User: The target is a DUF86 domain-containing protein from unclassified Acidobacteriota, possibly just one domain of it.

Target sequence: MVADADIVRDRESHIRRYVGDLRDMAGISEAAFLENRERQYAVLHALQLAIEASVDIATHICAADNLGIPSSYAEAFDLLERAGIVDSTVATELRGMARFRNRIVHFYGEIDLRLVYGLLHNHLEDFDRYLAAIERYLSRKA

Starting minibinder, 83 residues: PPLPPREAVQAFGRRYRAAIANVGELSENEVVDMQEAFGDLIAHLKASGRASDADVDRFARDYYEAKSGERAIEAIERMERLL

Predicted structure:
């Protein structure tokens, strides 16, 4: 069975929306961000959703291409890397995002928001690189 | 073996200062590593008995609620001085 491009592209559109929201929310200073609890919650939630949608794509591809059943979000990206669907740079970035998502879910309130501000400004392009890799994969399957 | 409590706080403080000086250069993995290291430090301090649980909890609260890297560093330095 081959990956369903419509399912993958639906998830890609969600990722693009969440990343767009994150870019809009990143347009304030660090000091302003650290004083704005509502913005902090919205940023963490949008990051969680973007990461979860990214994993959804990965697990769909793993099933469709019979790459294995990942036991964790990080392993889903590892399996894509082993299959050559994402390169090592993209895989490393997304495994880090999977670990970060686990912090959001399991250790809410124990997150260093000063460091999250850095991720907001320097790592949103990681999602763009992932989506480009997924589109290349889909074109090979076409 | 684990570092003595004061030395563990000092080591975390040095690492944290480096991270804050270059916050935009940290990868996602390094951000998570820093947060895990802090959690491990808190557990180590509590297990040592060298400060009360209340003092360690105040340290953790001050760290997470800090409104700047400098404020977080001040919390770390206060905990170091207590030990």
């Amino acid at each position: 069975m081959v990956a369903d491009a419509d399912i993958v592209r639906d998830r890609e559109s969600h990722i693009r929306r969440y990343v767009g929201d994150l870019r809009d929310m990143a347009g304030i200073s660090e000091a302003a961000f650290l004083e704005n609890r509502e913005r902090q919650y919205a940023v963490l939630h949008a990051l969680q959703l973007a990461i979860e949608a990214s994993v959804d794509i990965a697990t769909h591809i793993c099933a469709a291409d019979n790459l294995g059943i990942p036991s964790s979000y990080a392993e889903a990206f590892d399996l894509l890397e082993r299959a050559g669907i994402v390169d090592s740079t993209v895989a490393t970035e997304l495994r880090g995002m999977a670990r970060f998502r686990n912090r959001i879910v399991h250790f809410y309130g124990e997150i260093d928001l000063r460091l999250v501000y850095g991720l907001l400004h320097n790592h949103l392009e990681d999602f763009d690189r992932y989506l480009a890799a997924i589109e290349r994969y889909l074109s090979r399957k076409a | 073996p684990p570092l003595p409590p004061r030395e563990a706080v000092q080591a975390f403080g040095r690492r944290y200062r480096a991270a804050i000086a270059n916050v935009g250069e940290l990868s996602e993995n390094e951000v998570v590593d820093m947060q895990e290291a802090f959690g491990d430090l808190i557990a180590h301090l509590k297990a040592s008995g060298r400060a009360s649980d209340a003092d360690v909890d105040r340290f953790a609260r001050d760290y997470y609620e800090a409104k700047s890297g400098e404020r977080a560093i001040e919390a770390i330095e206060r905990m170091e001085r207590l030990l």

Where does the binder sit?

Reply: It lies against a mostly helical surface that mixes hydrophobic and charged side chains, including the target's loop from Gly109 to Asp112. All structures and binding effects here are computed, and confirming them would take experiments.

User: What happens with aspartate in place of the binder's Glu28, threonine in place of Val32, lysine in place of Gln35 and phenylalanine in place of Tyr64?

Reply: On the target, these positions touch Gly96, Met97 and His123; Arg99, Phe100 and Arg103; Ile111 and Asp112; and Glu110 and Ile111, respectively. The step is predicted to weaken binding greatly. No reliable pose emerges, and no single mutation can be blamed.

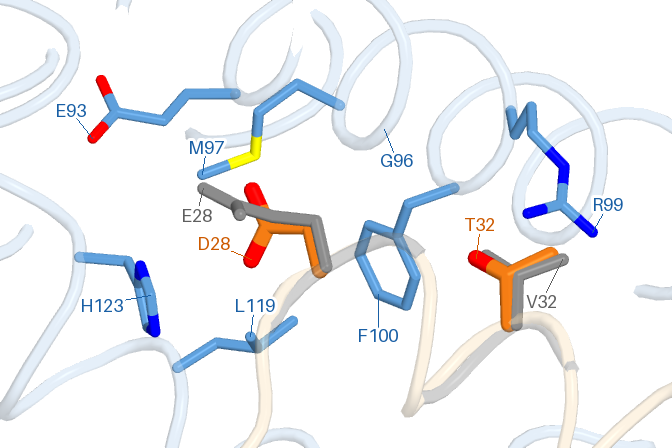
Aspartate and threonine at binder positions 28 and 32, overlaid on the earlier pose near target Met97 and Arg99, with old side chains gray, new ones orange and target residues blue. Dashes in these pictures mark polar contacts in a single prediction; a bond that most other predictions lack is treated as absent in the text.

User: And tryptophan in place of Leu26?

Reply: This loop residue's backbone hydrogen-bonds to target His123. Predicted affinity decreases sharply. The binder's placement becomes uncertain; perhaps the loop cannot accommodate so large a ring.

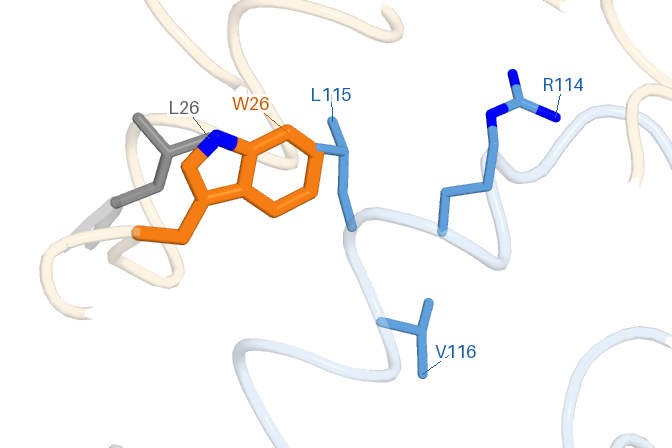
Tryptophan at binder position 26, overlaid near target Arg114, Leu115 and Val116.

User: Valine in place of Tyr16?

Reply: From helix 1, the tyrosine hydrogen-bonds to target Asp112 and Arg114. The mutation is predicted to be very damaging. There is no dependable pose, but valine lacks the reach and hydroxyl for those bonds, a likely cause.

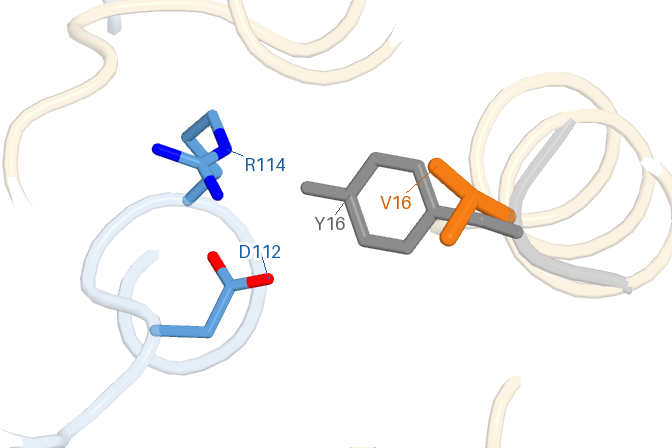
Valine at binder position 16, overlaid near target Asp112 and Arg114.

User: What about asparagine in place of Ser27, alanine in place of Glu36, phenylalanine in place of Tyr64 and glutamine in place of Gly69?

Reply: Ser27 grazes target Leu119 and His123, Glu36 forms a salt bridge with target Arg99, Tyr64 rests on the target loop, and Gly69 skims target Arg114. The variant underperforms badly in silico. Removing the salt bridge may contribute, though the geometry is unresolved.

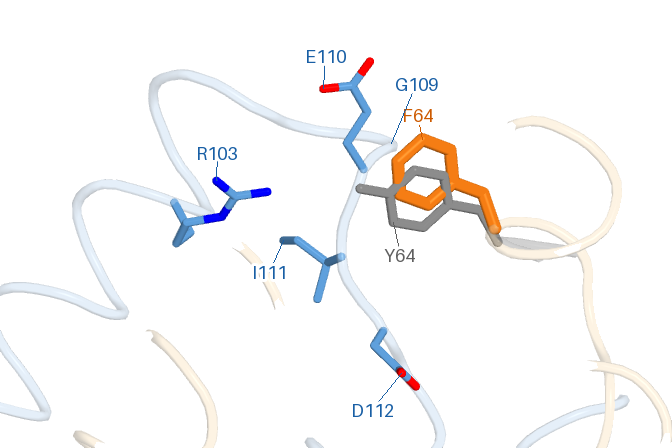
Phenylalanine at binder position 64, overlaid near target Glu110 and Ile111.

User: Histidine in place of Glu28, tryptophan in place of Val31, glutamate in place of Gln35 and aspartate in place of Glu36?

Reply: These helix 2 residues meet, in order, the target's Gly96 region, Leu115 and Leu119, Ile111 and Asp112, and Arg99. Predicted affinity decreases steeply. Without a trustworthy complex, crowding at the leucines and repulsion from Asp112 are only possibilities.

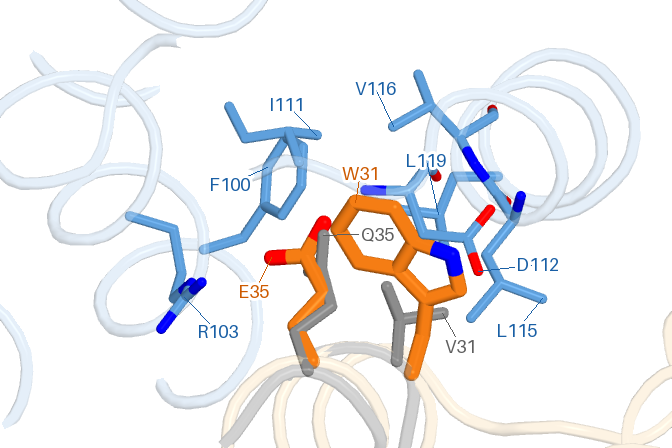
Glutamate and tryptophan at binder positions 35 and 31, overlaid near target Asp112 and Leu115.

User: Methionine in place of Tyr63, valine in place of Tyr64, leucine in place of Ala66 and arginine in place of Lys67?

Reply: Tyr63 hydrogen-bonds to target Asp112, and Tyr64 leans on the same loop. The backbones of Tyr63 and Ala66 bond to target Arg114, while Lys67 contacts target Leu34 and Glu35. This step is predicted to be highly damaging. No clear pose results; losing both aromatic rings from helix 3 may matter.

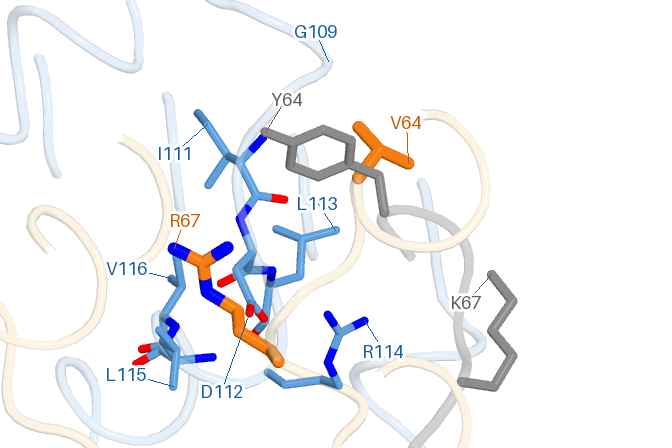
Valine and arginine at binder positions 64 and 67, overlaid near target Ile111 and Arg114.

User: Serine in place of Ala37 and aspartate in place of Gly39?

Reply: Neither helix 2 residue touches the target consistently. The pair is predicted to strengthen binding, and this design becomes the current lead. Ser37 makes no lasting contact, while Asp39 forms a salt bridge with target Arg103 despite nearby target Glu110. That arginine also gains a hydrogen bond from binder Tyr64 and loses contact with binder Val32. Charge pairing could help, as could replacing a flexible glycine within a helix.

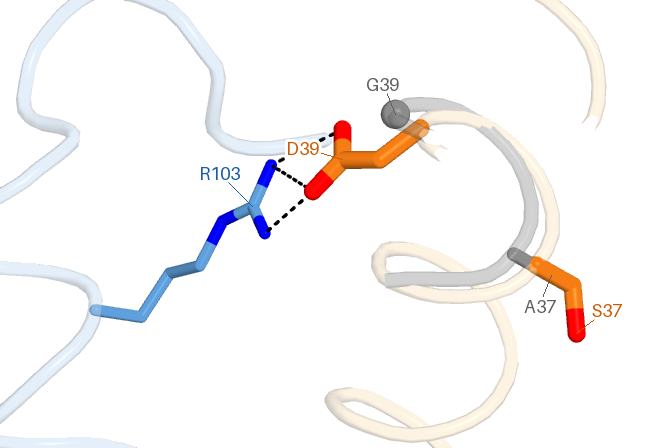
Aspartate and serine at binder positions 39 and 37, with target Arg103.

User: Aspartate in place of Lys67?

Reply: This loop lysine lies against target Leu34 and Glu35, hydrogen-bonding to the leucine's backbone. The mutation is predicted to weaken binding severely. The pose is uncertain, but a short acid plausibly misses that bond and repels the glutamate.

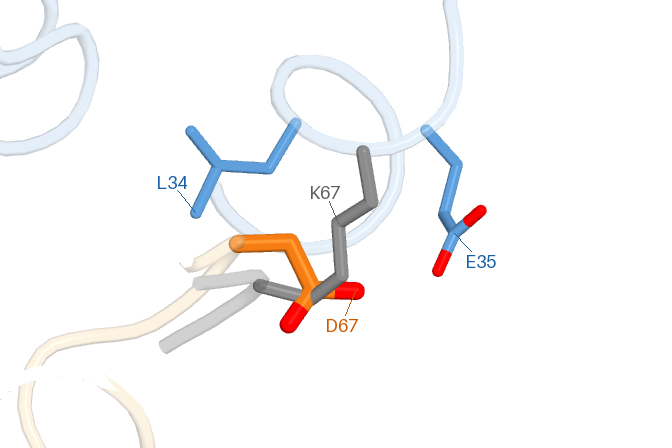
Aspartate at binder position 67, overlaid near target Leu34 and Glu35.

User: Aspartate in place of Glu28, by itself?

Reply: The glutamate nestles against target Gly96, Met97, Leu119 and His123, near Asp126. Predicted affinity decreases greatly. Aspartate keeps that packing and adds a backbone hydrogen bond to target Glu93, but its charge now lies near both target acids, which probably costs more.

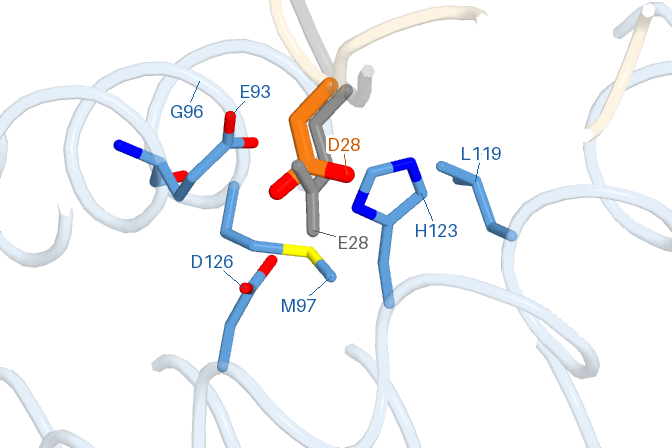
Aspartate at binder position 28, with target Glu93, His123 and Asp126.

User: Phenylalanine in place of Gln35?

Reply: The glutamine touches target Arg103, Ile111 and Asp112, hydrogen-bonding to the aspartate's backbone. The mutation is predicted to be advantageous and joins the current lead. The ring keeps those neighbours and adds target Phe100, so hydrophobic packing seems to outweigh the lost bond. Elsewhere, binder Ala72 meets target Arg114, and binder Tyr64 loses its bond to target Arg103.

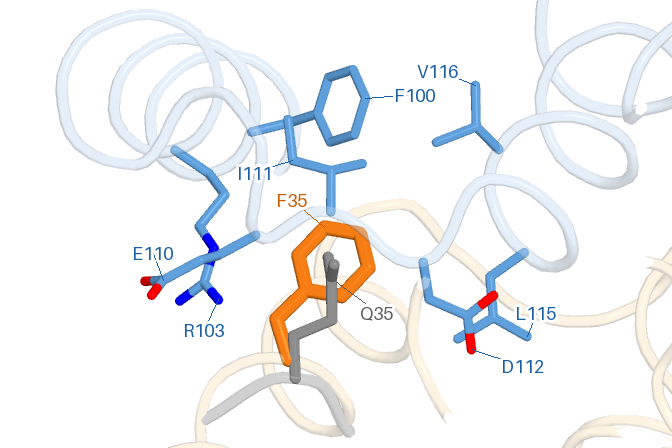
Phenylalanine at binder position 35, with target Phe100, Arg103 and Ile111.

User: Aspartate in place of Glu28, with glutamate in place of Asp33?

Reply: Glu28 touches target Gly96, Leu119 and His123, and Asp33 pairs with target Arg99. The variant heavily underperforms the current lead in silico and has no settled pose. Asp28 may suffice to explain this, given its earlier result alone.

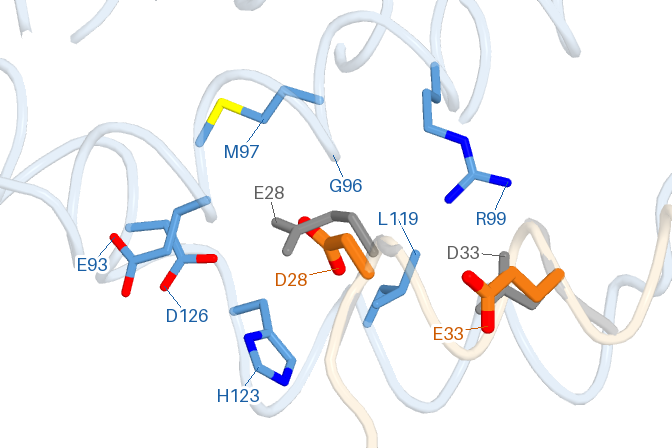
Aspartate and glutamate at binder positions 28 and 33, overlaid near target Arg99 and Asp126.

User: Tryptophan in place of Glu28, aspartate in place of Glu30, asparagine in place of His44 and glutamine in place of Lys67?

Reply: Glu28 still sits near target Asp126, and Lys67 against target Leu34 and Glu35; the others lack stable contacts. Predicted affinity increases, and all four mutations enter the current lead. Trp28 contacts target Leu47, Glu93, Gly96, Met97, Phe100, Leu119, His123 and Phe127, and hydrogen-bonds to Asp126. Gln67 holds on to target Leu34, while Asp30 and Asn44 make no regular contact. Binder Gly24, Asn29 and Ala72 give up some interactions. Filling a largely hydrophobic pocket is the likeliest benefit, though this step does not isolate the tryptophan.

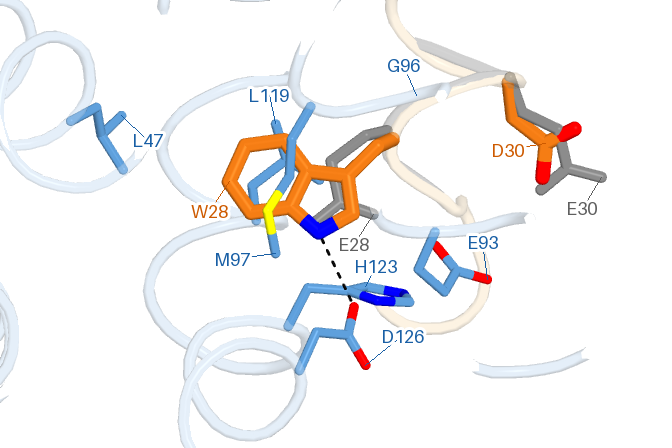
Tryptophan and aspartate at binder positions 28 and 30, with target Leu47, Met97 and Asp126.

User: Leucine in place of the binder's Met34, glutamine in place of Asp39, phenylalanine in place of Gln67 and tyrosine in place of Ala72?

Reply: Their target partners are, respectively, Leu115, Arg103, Leu34 and, faintly, Arg114. The step is predicted to weaken binding greatly. Each partner is retained, but Gln39 trades the salt bridge for a hydrogen bond and contact with target Phe107. Phe67 cannot bond to the target backbone, and binder Tyr63 loses its backbone bond to target Arg114. Those missing hydrogen bonds may outweigh the added packing.

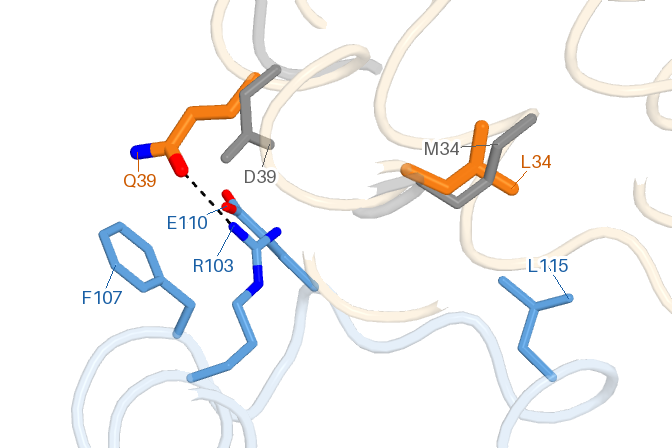
Glutamine and leucine at binder positions 39 and 34, with target Arg103, Phe107 and Leu115.

User: Histidine in place of Tyr16, tyrosine in place of Leu26, methionine in place of Ser27 and glutamate in place of Val32?

Reply: Tyr16 bonds to target Asp112 and Arg114, and Leu26 to target His123, which Ser27 brushes. Val32 rests on target Arg99 and Phe100. The combination is predicted to be severely damaging, leaving no credible pose. Positions 16 and 26 are each sensitive alone, so several causes are plausible.

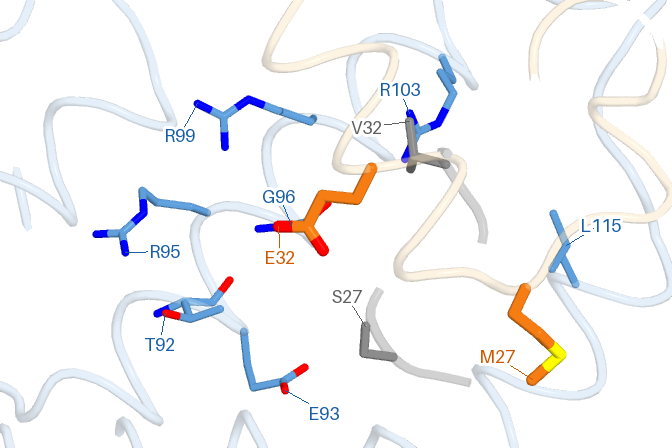
Glutamate and methionine at binder positions 32 and 27, with target Glu93, Arg99 and Arg103.

User: Alanine in place of Asp39?

Reply: The aspartate pairs with target Arg103, close to target Glu110. Alanine is predicted to be tolerated, with little change, and the current lead keeps Asp39. Alanine hardly reaches the arginine, so the salt bridge looks dispensable. The earlier gain may instead reflect replacing glycine or adding Ser37.

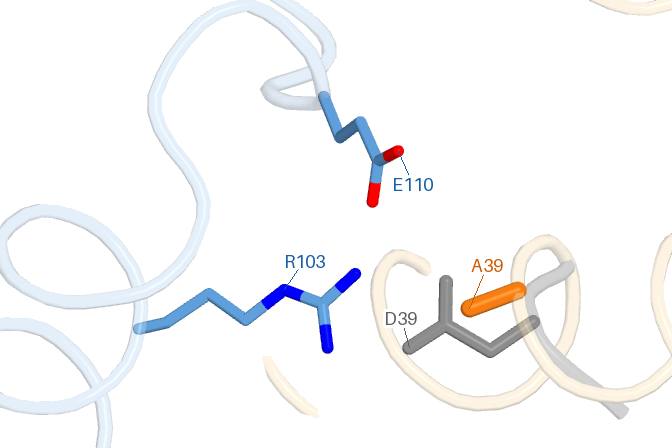
Alanine at binder position 39, with target Arg103 and Glu110.

User: Glutamate in place of both Trp28 and Phe35, histidine in place of Asn44 and arginine in place of Gln67?

Reply: Trp28 fills its pocket, Phe35 covers target Phe100 and Ile111, Asn44 has no steady partner, and Gln67 bonds to target Leu34. Predicted affinity decreases drastically. No convincing complex forms, probably in part because acids replace both rings near target Asp126 and Asp112.

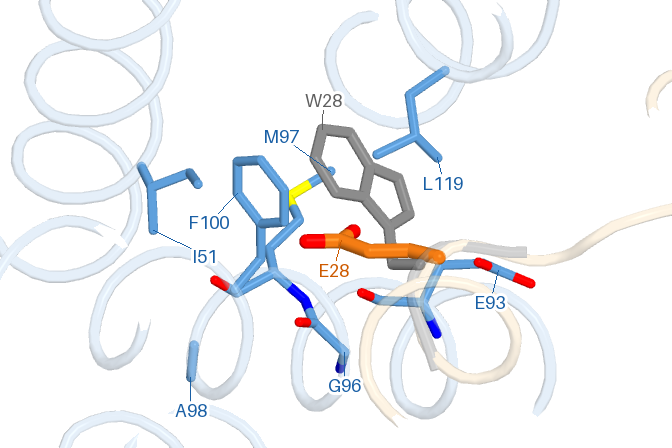
Glutamate at binder position 28, overlaid near target Met97, Phe100 and Leu119.

User: Which design is best overall?

Reply: The one carrying Trp28, Asp30, Phe35, Ser37, Asp39, Asn44 and Gln67. It far outperforms the start in silico, with a confidently predicted interface.

Its sequence: PPLPPREAVQAFGRRYRAAIANVGELSWNDVVDMFESFDDLIANLKASGRASDADVDRFARDYYEAQSGERAIEAIERMERLL

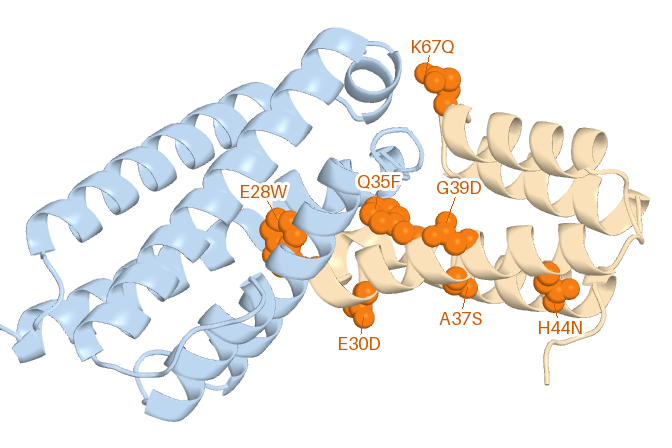
The whole final complex, with the target pale blue, the binder pale orange and side chains that differ from the start as orange spheres.

User: What does this target want from a binder?

Reply: The predictions favor aromatic anchors on helix 2: phenylalanine at 35 and, on evidence from combined mutations, tryptophan at 28. In the best model, binder Val23, Val31, Val32 and Met34 add hydrophobic packing, while Asn29, Asp33 and Glu36 engage target Arg99. The predictions also favor keeping binder Tyr16 for its hydrogen bonds, Leu26 in the loop, probably Tyr63 and Tyr64, and a donor such as glutamine or lysine at 67. Position 39 accepts aspartate or alanine. They argue against aspartate at 28 or 67, valine at 16 and tryptophan at 26, and, less certainly, against charged side chains at 32 or 35.